The target is a DUF1653 domain-containing protein from Faecalibaculum rodentium.

Target sequence: MSCIGFDTLHIGGQYRHFKGDVYTVIGAANDVDDMNSPLVVYMDASGILWARRLSDFMSEVDREKYPDADQDTRFKYIGERVEAV

Starting minibinder sequence: GPPVVYATEAQWARWRAAFEEAAAAGHIKNMSYERRREGDYIVEIVRFTAPSEDGDVSVEFISLRPA

Structure prediction before any mutation:
Amino acid sequence: MSCIGFDTLHIGGQYRHFKGDVYTVIGAANDVDDMNSPLVVYMDASGILWARRLSDFMSEVDREKYPDADQDTRFKYIGERVEAV
Amino acid sequence: GPPVVYATEAQWARWRAAFEEAAAAGHIKNMSYERRREGDYIVEIVRFTAPSEDGDVSVEFISLRPA
Repeated sequence: MSCIGFDTLHIGGQYRHFKGDVYTVIGAANDVDDMNSPLVVYMDASGILWARRLSDFMSEVDREKYPDADQDTRFKYIGERVEAV
Repeated sequence: GPPVVYATEAQWARWRAAFEEAAAAGHIKNMSYERRREGDYIVEIVRFTAPSEDGDVSVEFISLRPA
């Protein structure tokens, strides 16, 4: 089973960054200038959109720098965003 | 193949509104939108420039839904 790429990225889901902030993943996307390195587009609570390399988004917390982090991954899936439609 | 998102029409409308709001606020730039039919799917594409750690990146976000 691959835990990397789209099979493990929950589109529309909420993710907690290890420092506490919560983001909603909009989806994976292309970097037009580097098609071999896909991006994740995600949104913070203020509605600001960010892009980050998928490999970085799925990467683990640097435990040497942050030994007390409550999660192993930099972003942890915590459920689907359920909003009034 | 390229990364794509499968979304309902309602989900897409919410996300498109979020992209438009971000563009209006200046958080992303050069936003454009394209819609086309490919076989049994409607393909919707948003392109924009977004900030990243190495400067701005040119993003192509692709959504699919049944036609």

All structures and shifts in binding described here are computed by a model, and none is measured.

The first design makes the change H27->L in a binder loop, where the histidine rests against target I48. The change is predicted to weaken binding. The model can no longer place the binder reliably, so there are no new contacts to interpret. Leucine may seem a natural partner for isoleucine, but it lacks histidine's flat ring and polar nitrogens, either of which could matter here. The starting design remains the running best.

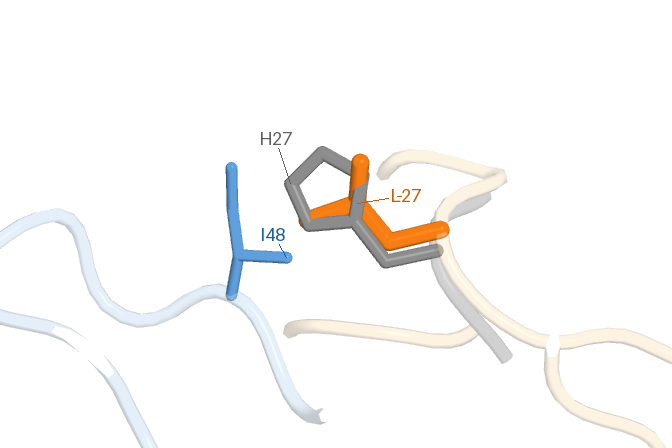
H27->L is shown with target I48, with the old side chain in gray, the new one in orange and the target in blue. Each close-up shows one of several predicted models, with close polar atoms joined by dashes; the text goes by what most predictions agree on, which may be fewer bonds.

E60->K reverses a charge on the binder's fourth strand. The glutamate pairs with target N30 backbone to backbone and also hydrogen-bonds to it through its side chain. Predicted binding is essentially unchanged. Lysine keeps the backbone pairing and loses the side-chain bond, which suggests that the main chain does the more important work. The change is not kept.

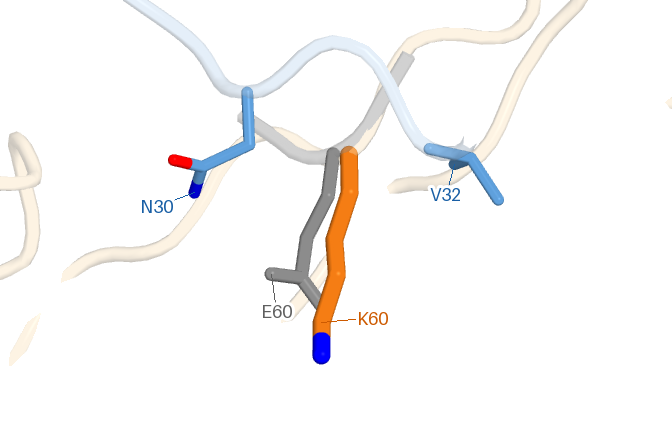
E60->K is shown with target N30 and V32.

R14->E reverses a charge in the binder's first helix, where the arginine lies near a like charge, target R81. The predicted effect is neutral. The glutamate only grazes target M43, and no salt bridge appears. Removing an apparent repulsion may gain little when the side chains are flexible and can move apart. The running best keeps R14.

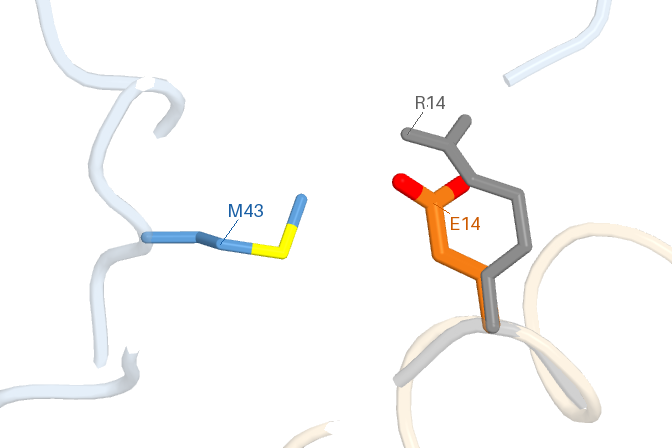
R14->E is shown with target M43, with the old binder overlaid on the new pose.

E60->F puts an aromatic ring in place of the glutamate that hydrogen-bonds to target N30. The predicted effect is negative, and no dependable binding arrangement emerges. Since lysine is tolerated, loss of the negative charge is an unlikely cause. A rigid, nonpolar ring may suit this site less well than a flexible, polar chain. The change is discarded.

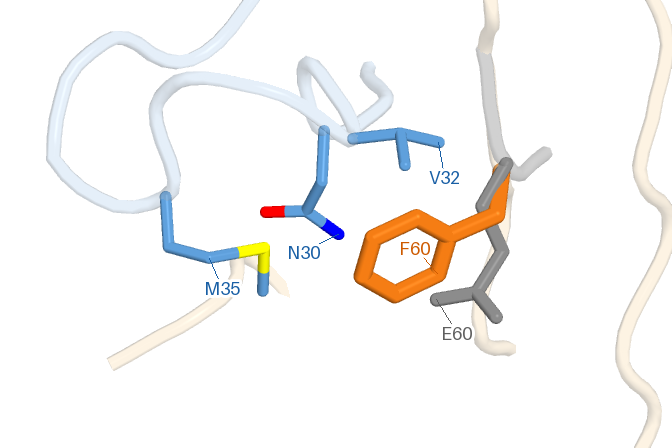
E60->F is shown with target N30, V32 and M35.

Near the binder's N terminus, P3->N replaces a loop proline that lies against target F6, A28, A29 and N30. This is predicted to strengthen binding. The asparagine gives up F6 but stays against A28 and A29, and it hydrogen-bonds to the A29 backbone and, through both side chain and backbone, to N30. Binder E60 now bonds to N30 through its backbone in place of its side chain. Proline has neither a backbone NH nor a polar side chain, so asparagine probably makes better use of this strand's polar groups. The design becomes the running best.

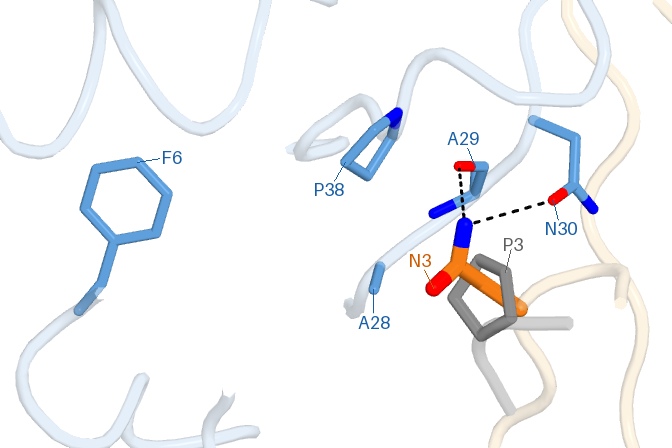
P3->N is shown with target F6, A28, A29, N30 and P38.

E60->Q removes the charge from a binder residue that now holds target N30 through its backbone alone. Binding is predicted to stay about the same. Glutamine preserves those bonds and adds one from its side chain. As with lysine, a side-chain bond here seems to count for little, perhaps because it competes with water. The running best keeps E60.

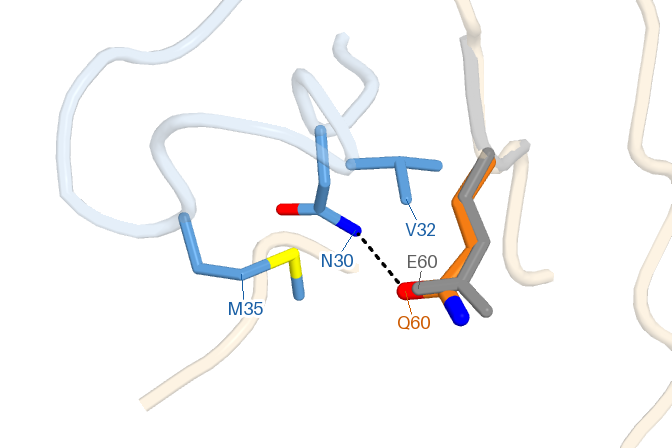
E60->Q is shown with target N30, V32 and M35.

V59->A trims a side chain on the binder's fourth strand that touches target L39. The predicted effect is positive. Alanine still reaches L39, while binder W15 gains a hydrogen bond to the backbone of target V85, binder H27 meets target W50, and binder F48 meets target A51. Binder N3 loses its hold on target A29, and binder S58 its side contact with target V32. The smaller residue may let the two surfaces settle into a better overall fit. This design, carrying N3 and A59, is the new running best.

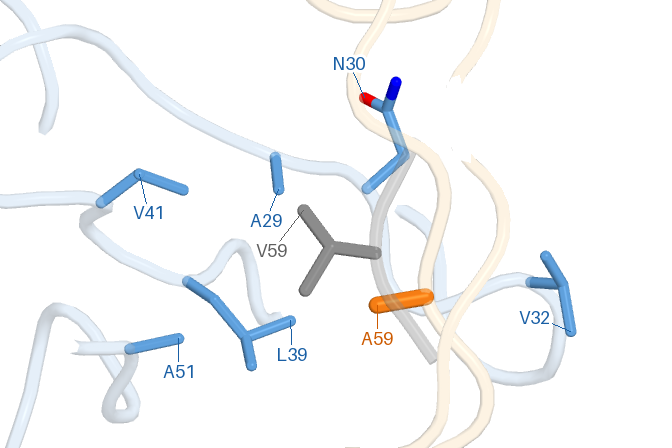
V59->A is shown with target A29, N30, V32, L39, V41 and A51.

In the binder's first helix, F19->M replaces a ring that sits against target V41 and L49. The change is predicted to weaken binding greatly. Methionine reaches only L49, and the binder shifts. Its I28, F48 and P51 pick up contacts on this hydrophobic patch, but the links from W15 and H27 to target V85 and W50 are lost. A nonpolar side chain is evidently not enough, and the ring's breadth probably lets it span both residues. F19 stays.

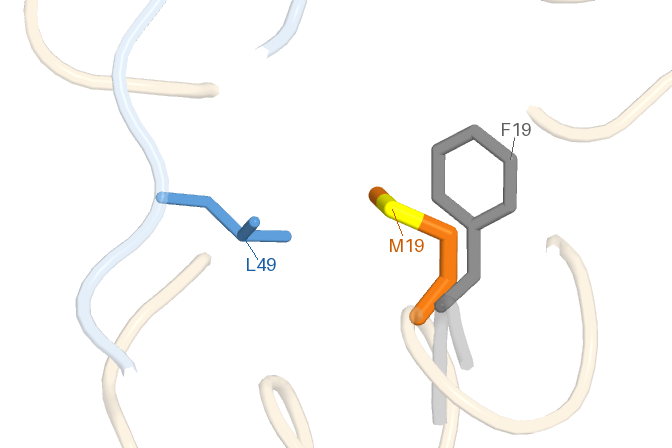
F19->M is shown with target L49, with the old binder overlaid on the new pose.

F48->V shrinks a residue on the binder's third strand that contacts target A51. The predicted effect is strongly negative. Valine makes no lasting contact with the target, and the binder moves. Binder N3 leaves target A28 and N30 for N36, while binder V5 takes its place. The phenylalanine may support the binder's own core as well as the interface, which would explain such distant consequences. The running best is unchanged.

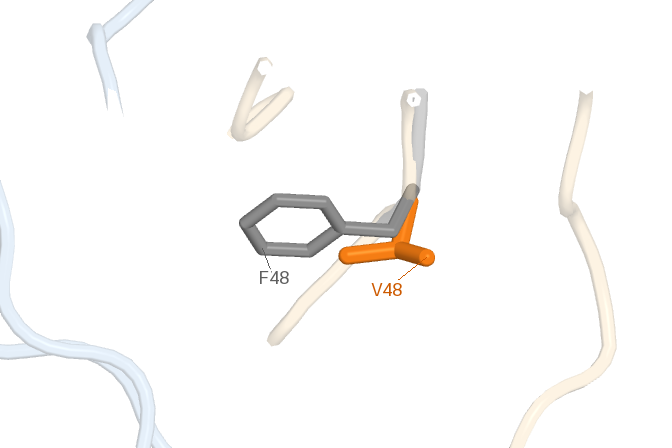
F48->V is shown with the old binder overlaid on the new pose and no target residue near enough to draw.

On the same binder strand, A50->L enlarges a residue that only brushes target L39 and A51. This is predicted to strengthen binding. Leucine makes firm contact with both and extends to target R52, although binder F61 loses touch with target A28. The longer nonpolar chain probably fills space that alanine leaves empty. L50 joins N3 and A59 in the running best.

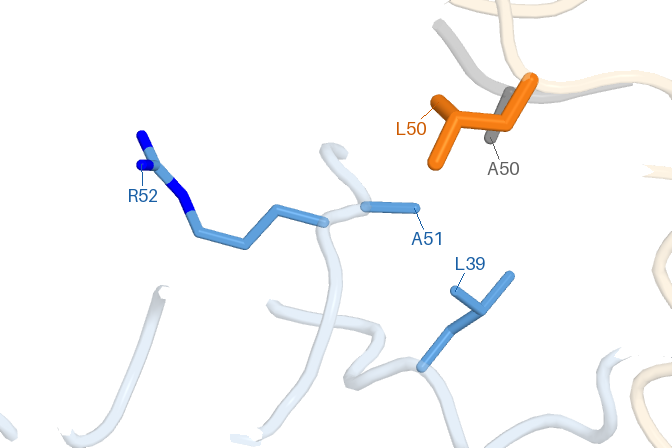
A50->L is shown with target L39, A51 and R52.

A18->I enlarges another alanine, this one in the binder's first helix and already against target L49. The change is predicted to weaken binding substantially. Isoleucine still touches L49, but the binder is displaced. Its F19 loses target V41, its H27 loses a hydrogen bond to the target L49 backbone, and its N3 leaves target A28. New contacts elsewhere do not compensate. Unlike position 50, this site seems already full, so a branched side chain may act as a wedge. A18 is retained.

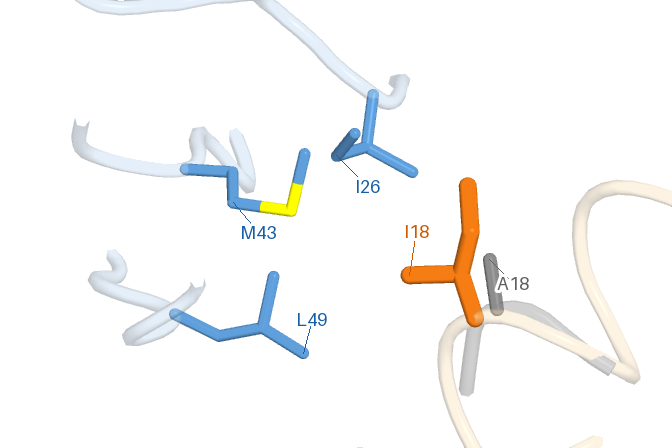
A18->I is shown with target I26, M43 and L49, with the old binder overlaid on the new pose.

R14->F alters a binder helix residue that, in the running best, lightly touches target A84 and V85. The predicted effect is large and negative. The ring lies against target I11, G12 and I26, while the binder shifts and its N3 loses A28 and N30 on the target. Glutamate is tolerated here in the starting design, so arginine itself may not be essential. More likely, the ring favors a different placement at the expense of better contacts. The change is dropped.

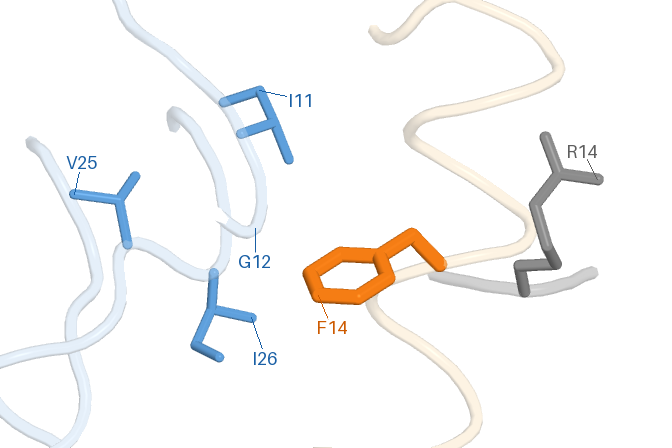
R14->F is shown with target I11, G12, V25 and I26, with the old binder overlaid on the new pose.

Y6->F removes a hydroxyl from a residue on the binder's first strand that has no persistent contact with the target. Predicted binding hardly moves. Phenylalanine also stays clear of the target, as is reasonable for a conservative change away from the interface. Binder R14 gains a hydrogen bond to the target V85 backbone, with no evident benefit. The running best keeps Y6.

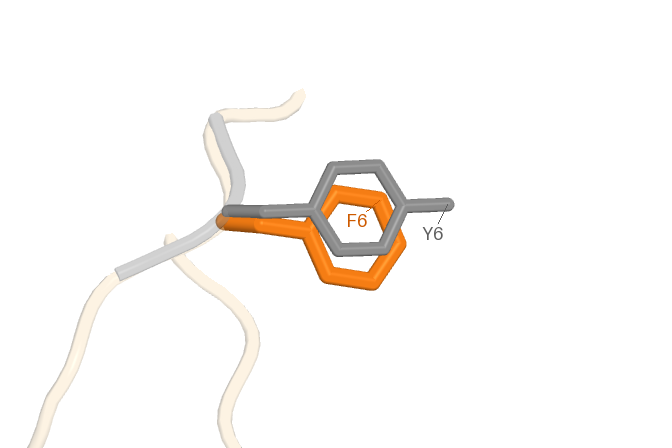
Y6->F is shown with no target residue near enough to draw.

E53->P alters a binder loop residue that likewise has no stable target contact. The change is predicted to weaken binding sharply. Proline touches target R52, but the binder repositions, separating its N3 from target A28, its F19 from target V41 and its H27 from target W50. Proline restricts the backbone and may reshape the loop following binder L50, which now meets target V41 and L49. The design is set aside.

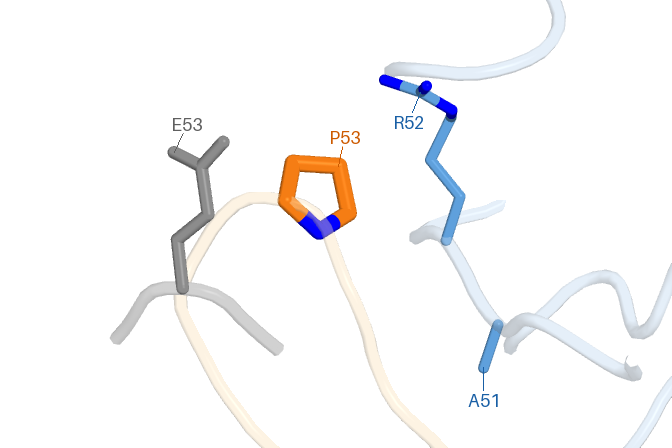
E53->P is shown with target A51 and R52, with the old binder overlaid on the new pose.

A22->M lengthens a side chain in the binder's first helix that rests on target L49. The predicted effect is negligible. Methionine extends across target L49, W50 and A51, while binder L50 loses target R52. There seems to be room for a flexible chain here, but the gain and loss may cancel. The running best keeps A22.

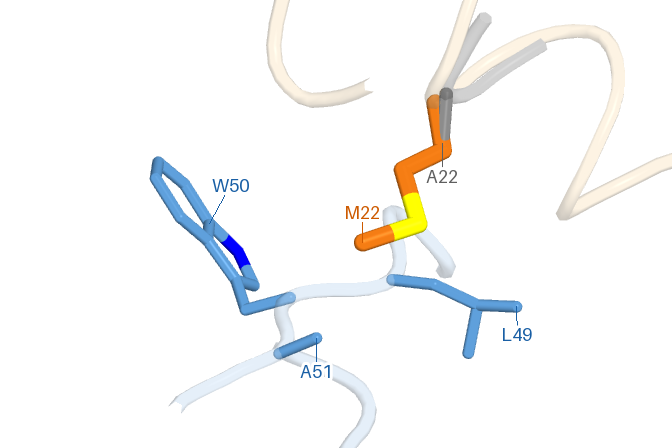
A22->M is shown with target L49, W50 and A51.

N3->P restores the binder's original proline, replacing the asparagine that touches target A28 and hydrogen-bonds to N30. The reversal is predicted to weaken binding considerably. Proline touches only target F6. Binder E60 also loses a backbone bond to N30, and binder L50 loses target L39 and R52. This supports the inference that hydrogen bonding at position 3 helps hold the wider interface in place. N3 is retained.

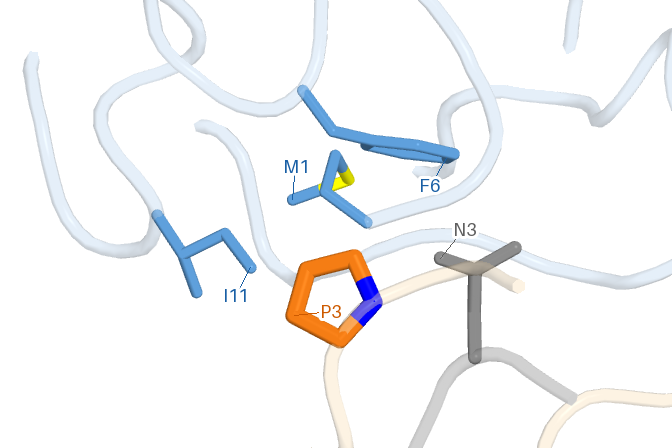
N3->P is shown with target M1, F6 and I11, with the old binder overlaid on the new pose.

Q11->E adds a negative charge in the binder's first helix, where the glutamine makes glancing contact with target A84 and V85. The predicted effect is strongly negative. Glutamate has no consistent target contact, and binder F61 regains target A28. These small differences do not explain so large an effect. The change is not carried forward.

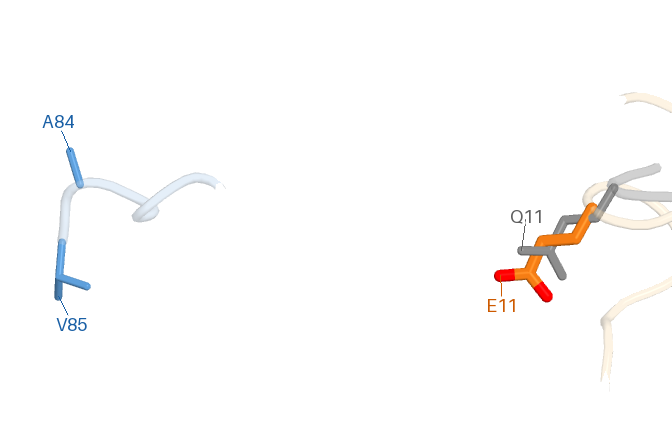
Q11->E is shown with target A84 and V85.

F19->R puts a charged side chain in place of the binder's helix ring that spans target V41 and L49. This is predicted to weaken binding severely. Arginine holds neither residue, and the binder shifts, with its N3 moving from target A28 and N30 to N36. Burying a charge on this nonpolar patch would be costly, but methionine also fares poorly, so the missing ring is the likely common cause. The running best keeps F19.

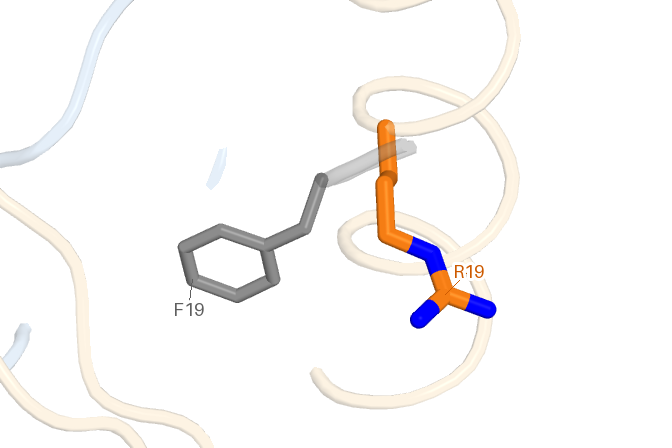
F19->R is shown with the old binder overlaid on the new pose and no target residue near enough to draw.

The best design overall is P3->N + V59->A + A50->L. It is predicted to bind far more strongly than the starting design, and its interface is modelled with confidence.

Final sequence: GPNVVYATEAQWARWRAAFEEAAAAGHIKNMSYERRREGDYIVEIVRFTLPSEDGDVSAEFISLRPA

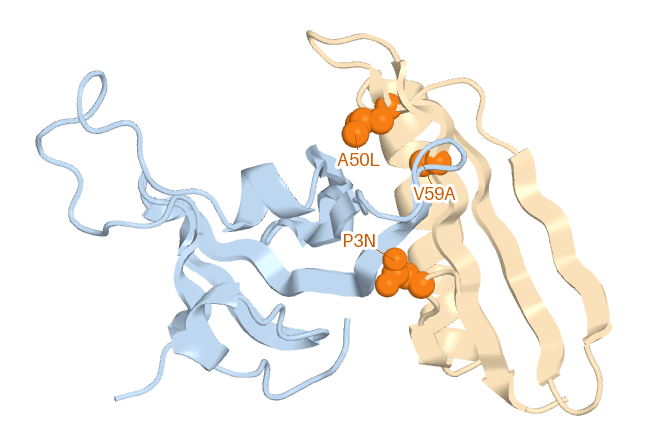
The final complex is shown with the target in pale blue, the binder in pale orange and the side chains that differ from the start as orange spheres.

Against this target, the predictions favor a binder that combines strand pairing with a closely fitted hydrophobic surface. Binder S58 and E60 pair through their backbones with target V32 and N30, and an asparagine at binder position 3 adds hydrogen bonds to N30. Position 60 tolerates flexible polar side chains regardless of charge. The target's nonpolar patch around I26, V41 and L49 is covered by binder W15, F19 and F61, with phenylalanine clearly preferred at 19. Binder H27 bonds to the target L49 backbone and lies against W50, while leucine at binder position 50 fills the space by target L39, A51 and R52. Binder positions 18 and 59 do best with alanine, and 48 with its large ring.

The predictions disfavor proline at binder positions 3 and 53, phenylalanine at 14 and 60, leucine at 27 and glutamate at 11. They favor added bulk where it fills a gap while leaving the contacts with target N30 and the hydrophobic patch in place.